Engineer: The target is a DUF86 domain-containing protein from the Parcubacteria group: MKDDLKLPAIERYFQLAVDLMIDINIHILREGKLGAPDDLQSTFVALGECKVLENEFAKRIAPIVGARNMLVHRYEKLDKEMFLRNLKNHFSDFKTYMIQIDSYIKKTA

The starting antibody Fv, numbered sequentially along each chain, is: VH: EVQLLESGGGLVQPGGSLRLSCAASGFYIEAYVMSWVRQAPGKGLEWVSAIFTYFPSTYYADSVKGRFTISRDNSKNTLYLQMNSLRAEDTAVYYCAKMNGDYDAMLFWGQGTLVTVSS VL: DIQMTQSPSSLSASVGDRVTITCRASQSIDDALNWYQQKPGKAPKLLIYAADKLQSGVPSRFSGSGSGTDFTLTISSLQPEDFATYYCQQYYGKQTTFGQGTKVEIK

Here is the predicted structure of the unmutated complex.
Amino acid sequence: MKDDLKLPAIERYFQLAVDLMIDINIHILREGKLGAPDDLQSTFVALGECKVLENEFAKRIAPIVGARNMLVHRYEKLDKEMFLRNLKNHFSDFKTYMIQIDSYIKKTA
Amino acid sequence: EVQLLESGGGLVQPGGSLRLSCAASGFYIEAYVMSWVRQAPGKGLEWVSAIFTYFPSTYYADSVKGRFTISRDNSKNTLYLQMNSLRAEDTAVYYCAKMNGDYDAMLFWGQGTLVTVSS
Amino acid sequence: DIQMTQSPSSLSASVGDRVTITCRASQSIDDALNWYQQKPGKAPKLLIYAADKLQSGVPSRFSGSGSGTDFTLTISSLQPEDFATYYCQQYYGKQTTFGQGTKVEIK
Repeated sequence: MKDDLKLPAIERYFQLAVDLMIDINIHILREGKLGAPDDLQSTFVALGECKVLENEFAKRIAPIVGARNMLVHRYEKLDKEMFLRNLKNHFSDFKTYMIQIDSYIKKTA
Repeated sequence: EVQLLESGGGLVQPGGSLRLSCAASGFYIEAYVMSWVRQAPGKGLEWVSAIFTYFPSTYYADSVKGRFTISRDNSKNTLYLQMNSLRAEDTAVYYCAKMNGDYDAMLFWGQGTLVTVSS
Repeated sequence: DIQMTQSPSSLSASVGDRVTITCRASQSIDDALNWYQQKPGKAPKLLIYAADKLQSGVPSRFSGSGSGTDFTLTISSLQPEDFATYYCQQYYGKQTTFGQGTKVEIK
């Protein structure tokens, strides 16, 4: 089925995008000496507190790390159809993140 | 500093109900997966429930499905466990935990609240 | 759901001993396993996550190994503060589960 071929690619791109966001978070926090969060979710929260990300957005997107982890480790908890529906509903979060990061970089360049 | 403070435990008769609360400070509860774990006196740890956020979902141990409901109130930064149709085997100390989203690890735990179900 | 069996259920050891605790899953869980320490009257404390990764602030005498179904927690040189009960936890399945615990006591 065509959806079977597209799903692995979507899952891979989701994982890559989240991992890139985490790397960006860590880099900004380190370069700005803005703290050393306890875990990967907390890197998003820290950027919200430091006004790199809008604070309500940062709190909402932080748990994306858990969704990525369920997918990568193929946890039985993850319903694939629910995953795709939720991803569709939250797809704009990747764009919103990059816009806010770009705005921060331009202000500090 | 992360703190989790459970409350609402007590003595209740079989078939009764209780609502446990877990007041969180030092972090935003909406940004993290939260869990309830219980421990019967002198026994091991038993996972009870978890609430996930980004792709919202709730999960329950088979022993409590249909009787317990996990929920949260982000404006009060508080996690809840509604416990209905309580049984003697539900007697335990109930902990709430803030989970590390990377590995479903329960990184920070509260001190627990005792629920005793006895006639 | 996925059953976790710890061995031994208890052990006696002296300060300085090498202690090994095992945890076996009823099916493959890859590396989806955490280890916790609990002292009497206290909440559990995370030691190891993802089978072999040491949690920040945990002494390096603690280590974890294994994947699939068989996992090991090792304390290379037991200290007085290490007498406690240890639990494994799998997070692969739809429901997370703990092992029954291993109590480490003074010999």

Analyst: All structures and binding outcomes here are computed, not measured.

Engineer: I'll mark binder residues HC or LC, for heavy or light chain, and leave target residues unmarked. What comes of HC N to V at position 100 with LC K to Y at position 94?

Analyst: HC N100 grazes D39 and Q41, and LC K94 lies against E76 and K77. Predicted binding is improved, so both mutations enter the running best. The valine rests on D39 and the tyrosine on K77. Removing a positive charge beside K77 may contribute, though neither mutation is tested alone.

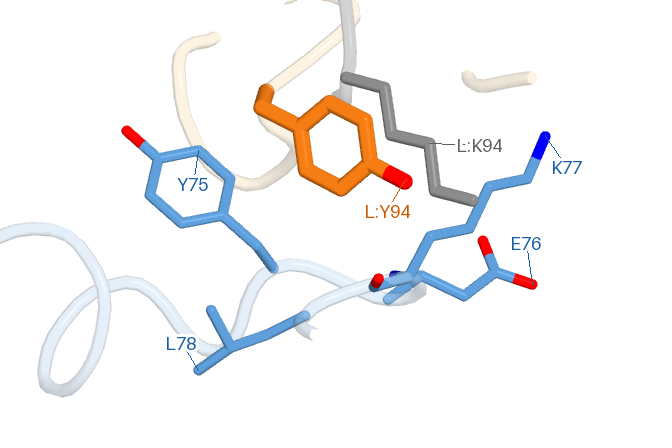
LC K to Y at position 94 near E76 and K77, with the old side chain gray, the new orange and target residues blue. Each close-up shows one of several predicted models, with close polar atoms joined by dashes; a bond that most other predictions lack is treated as absent in the text.

Engineer: What about HC F to R at position 52, F to Y at 55 and P to N at 56, with LC Y to W at 94?

Analyst: HC F52 touches M70, HC F55 sits among F14, A67, F83, N86, L87 and H90, HC P56 brushes N86, and LC Y94 meets K77. Predicted binding is weaker. Although the new tyrosine hydrogen-bonds to H90, it leaves F14, F83 and L87, and the arginine lands near R74 and K77. Lost hydrophobic contact and charge repulsion are plausible causes.

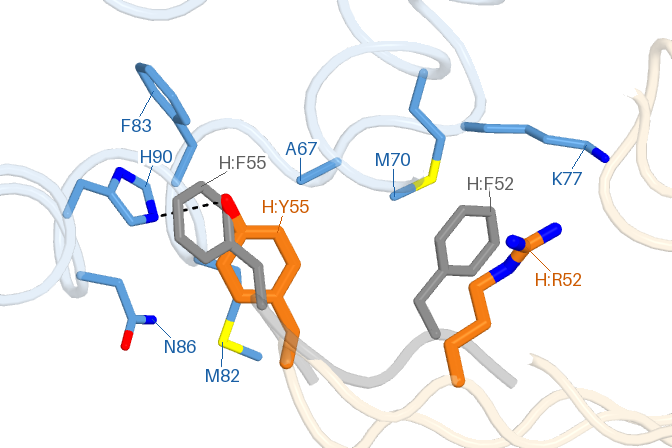
HC F to Y at position 55 and F to R at 52, with M70, K77, F83 and H90.

Engineer: And HC Y to R at position 32 with LC Y to D at 91?

Analyst: HC Y32 hydrogen-bonds to D39 and touches Q41, while LC Y91 leans on H73. This is expected to hurt badly, and no reliable complex emerges. Either ring may supply packing that a charged replacement cannot.

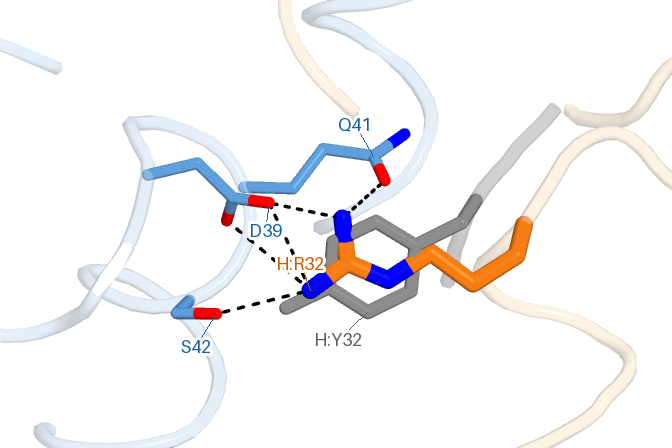
HC Y to R at position 32, with D39, Q41 and S42.

Engineer: Suppose HC takes F to Y at position 52, Y to V at 54 and Y to Q at 103, and LC takes Y to K at 94?

Analyst: HC Y54 contacts I61, P63, I64 and H90 and hydrogen-bonds to D93. HC F52 meets M70, HC Y103 skims N69 and H73, and LC Y94 meets K77. The set is predicted to be very harmful, leaving the binder's placement uncertain. One suspect is the valine, which lacks tyrosine's reach and hydroxyl.

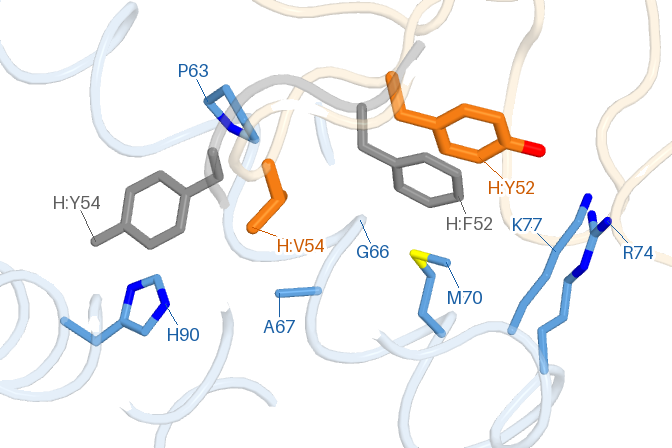
HC Y to V at position 54 and F to Y at 52, with P63, M70 and H90.

Engineer: How about HC Y to F at position 28, V to I at 100 and D to N at 104, plus LC Y to M at 94?

Analyst: HC Y28 touches V45 and K59, HC V100 touches D39, HC D104 hydrogen-bonds to N69, and LC Y94 meets K77. Predicted binding is sharply reduced. The phenylalanine loses V45, the isoleucine keeps D39, the asparagine lets go of N69, and the methionine moves to M70. The missing N69 bond may explain part of it.

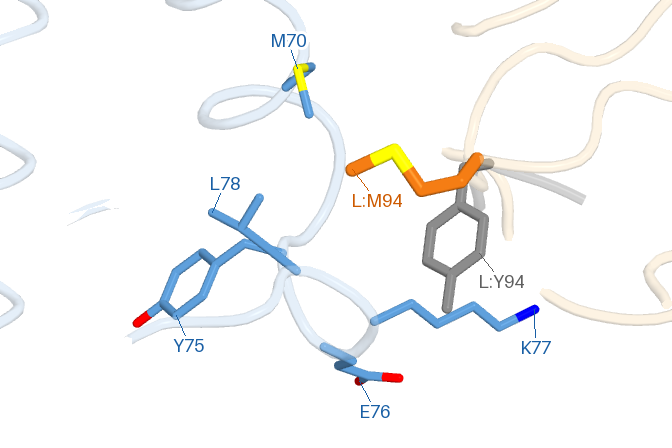
LC Y to M at position 94, with M70 and K77.

Engineer: What of HC F to N at position 55 and Y to T at 103?

Analyst: HC F55 occupies the patch around F83, and HC Y103 only skims N69 and H73. The pair is computed to be strongly unfavorable, with no dependable binding mode. A small polar amide probably suits that largely hydrophobic patch poorly.

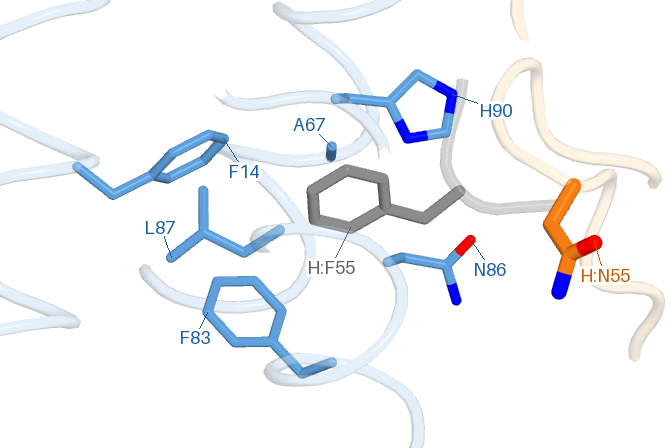
HC F to N at position 55, overlaid on the earlier pose, with F14, F83 and L87.

Engineer: And HC Y to F at position 54 and P to T at 56, with LC G to K at 93 and Y to F at 94?

Analyst: HC Y54 bonds to D93, HC P56 brushes N86, LC G93 has no lasting contact, and LC Y94 meets K77. Predicted binding is much weaker, and the new contacts are uncertain. Phenylalanine cannot make the D93 hydrogen bond, but replacing proline and glycine could also reshape the loops.

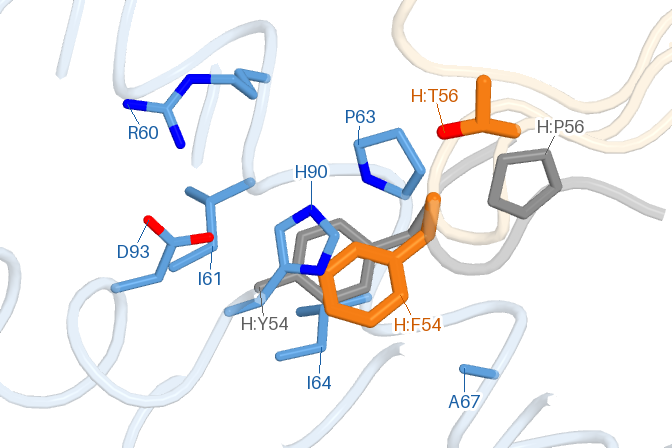
HC Y to F at position 54 and P to T at 56, with P63, H90 and D93.

Engineer: What follows from HC Y to M at position 32 and G to P at 101, with LC Y to W at 91 and G to V at 93?

Analyst: HC Y32 bonds to D39, and the HC G101 backbone to N69. LC Y91 touches H73, while LC G93 has no steady partner. These are expected to hurt greatly, and no convincing arrangement appears. Proline restricts the backbone and removes its amide hydrogen, which might disrupt the fit near N69.

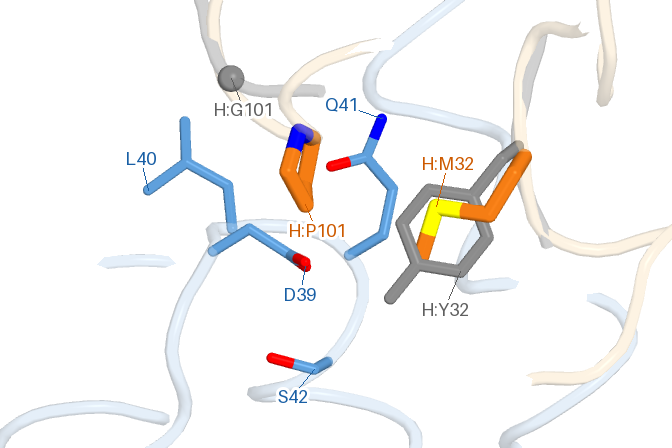
HC G to P at position 101 and Y to M at 32, overlaid on the earlier pose, with D39, L40 and Q41.

Engineer: Consider HC Y to N at position 32 and F to M at 52.

Analyst: HC Y32 holds D39 and Q41, and HC F52 meets M70. Predicted binding is greatly reduced. The methionine touches G66 and M70, but the asparagine hardly reaches Q41, and HC D104 loses its N69 bond. Asparagine seems too short to replace this tyrosine, though the methionine may share the blame.

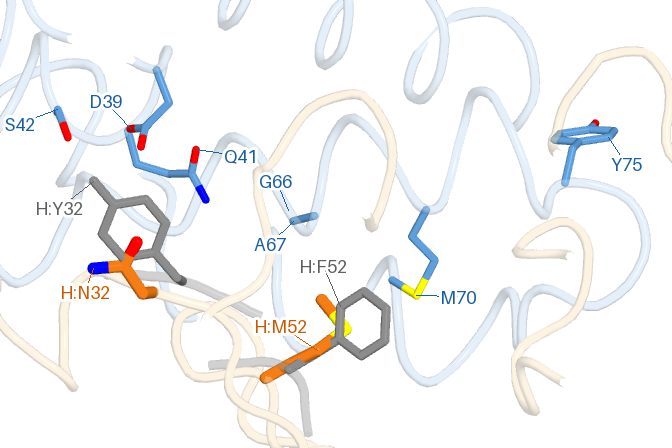
HC F to M at position 52 and Y to N at 32, with D39, Q41, G66 and M70.

Engineer: What about HC A to V at position 31, F to E at 52 and G to N at 101, with LC G to S at 93?

Analyst: HC A31 grazes Q41, V45, K59, A62 and P63. HC F52 meets M70, HC G101 bonds to N69, and LC G93 has no steady partner. The combination is predicted to be helpful, and all four join the running best.

The valine settles against Q41, V45 and A62. The asparagine contacts D39 and hydrogen-bonds to the L40 backbone, while its own backbone bonds to Q41 and N69. The glutamate touches A67, and the serine brushes H73 and R74. Fuller packing and added hydrogen bonds are likely contributors.

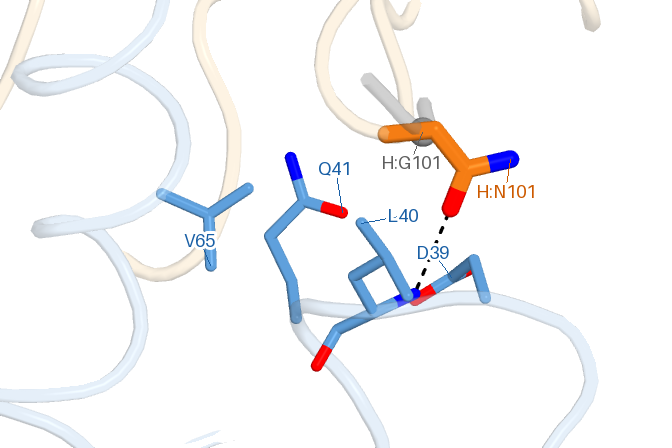
HC G to N at position 101, with D39, L40 and Q41.

Engineer: From there, HC Y to F at position 28 and Y to D at 54?

Analyst: HC Y28 lies on V45 and K59, and HC Y54 covers the I64 patch, bonding to H90 and D93. This is computed to be highly unfavorable, with no trustworthy placement. Aspartate would remove the ring and could repel D93.

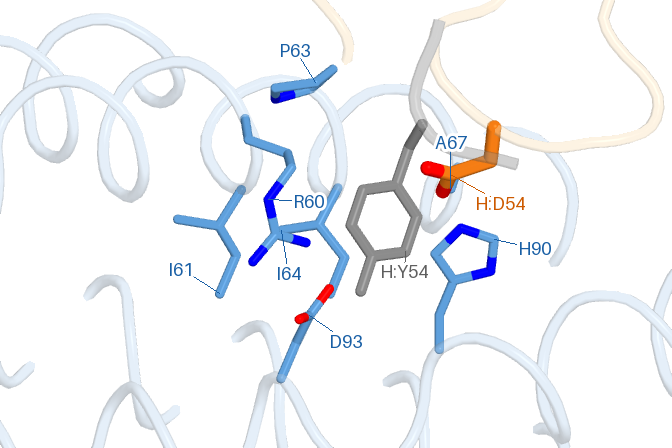
HC Y to D at position 54, overlaid on the earlier pose, with I64, H90 and D93.

Engineer: And HC Y to H at position 54 with LC Y to K at 91?

Analyst: HC Y54 covers that same patch, and LC Y91 holds H73 through packing and a backbone hydrogen bond. Predicted binding is far weaker, and the binder shifts. The histidine just grazes P63 and A67, the lysine skims Y75, and HC F55 loses A67 and F83. One or both tyrosines probably help set the orientation.

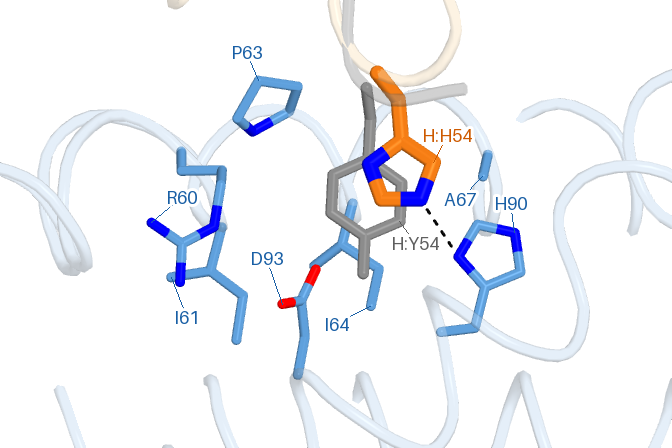
HC Y to H at position 54, with P63, A67 and D93.

Engineer: How do HC Y to H at position 28, Y to Q at 32 and F to G at 55 fare with LC S to L at 93?

Analyst: HC Y28 touches V45 and K59, HC Y32 holds D39 and Q41, HC F55 sits by M70 and F83, and LC S93 brushes H73 and R74. The variant is predicted to be severely harmful and gives no credible complex. Losing the rings at HC 32 and 55 likely strips away important packing.

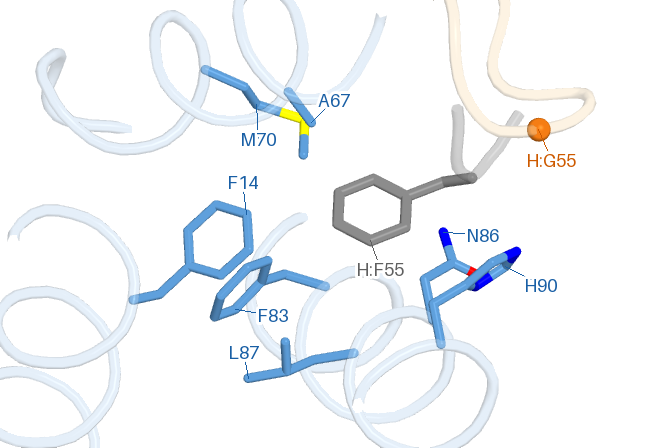
HC F to G at position 55, overlaid on the earlier pose, with A67, M70 and F83.

Engineer: What of HC Y to D at position 28 and A to E at 105?

Analyst: HC Y28 rests on V45 and K59, while HC A105 makes no consistent contact. Predicted binding is essentially unchanged, so the running best stays. The aspartate forms a salt bridge with K59, perhaps offsetting the lost packing, and the glutamate finds no partner.

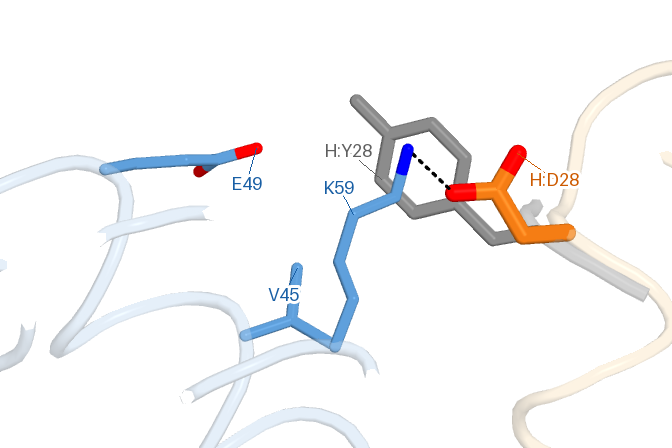
HC Y to D at position 28, with V45, E49 and K59.

Engineer: And HC E to K at position 30 with LC Y to F at 94?

Analyst: HC E30 grazes K59 and P63, and LC Y94 now lies on Y75. The pair is predicted to be harmless, but brings no clear gain and is not kept. The lysine touches K59. The phenylalanine meets R74 and bonds backbone to backbone with H73, while LC Y91 loses its H73 bond, possibly an even trade.

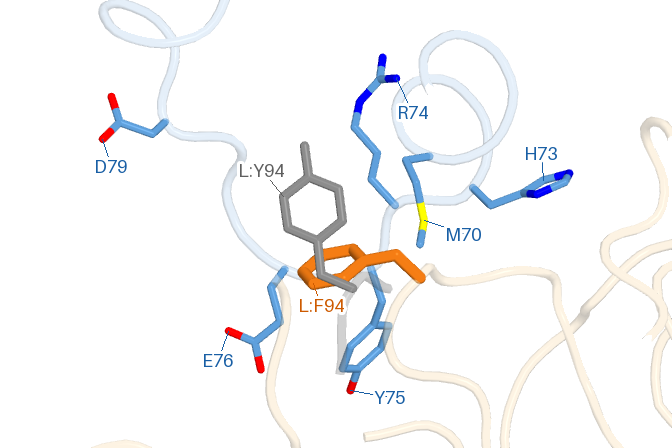
LC Y to F at position 94, with H73, R74 and Y75.

Engineer: Which design is best overall?

Analyst: The one carrying HC V31, E52, V100 and N101 with LC S93 and Y94. Its predicted binding is much stronger than the starting design's, with moderate confidence in the interface: VH: EVQLLESGGGLVQPGGSLRLSCAASGFYIEVYVMSWVRQAPGKGLEWVSAIETYFPSTYYADSVKGRFTISRDNSKNTLYLQMNSLRAEDTAVYYCAKMVNDYDAMLFWGQGTLVTVSS VL: DIQMTQSPSSLSASVGDRVTITCRASQSIDDALNWYQQKPGKAPKLLIYAADKLQSGVPSRFSGSGSGTDFTLTISSLQPEDFATYYCQQYYSYQTTFGQGTKVEIK

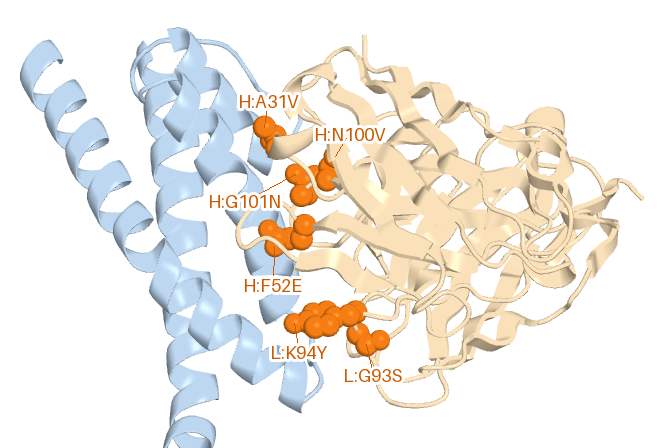
The final complex, with the target pale blue, the binder pale orange and side chains that differ from the start as orange spheres.

Engineer: What does this target want from a binder?

Analyst: Mutations always come in groups here, so individual roles are inferred. The predictions favor three aromatic anchors: HC Y54 against P63 and I64, bonding to D93; HC F55 against A67, M70 and F83; and HC Y32, bonding to D39. Around them, they favor compact hydrophobic side chains at HC 31 and 100, hydrogen bonds from HC N101 and D104 toward L40, Q41 and N69, and LC aromatics along H73 to Y75. HC 28, 30 and 105 appear to tolerate changes in charge.

They disfavor smaller or charged replacements for the anchors, charge at LC 91, proline at HC 101, and a positive side chain at HC 52 near R74 and K77.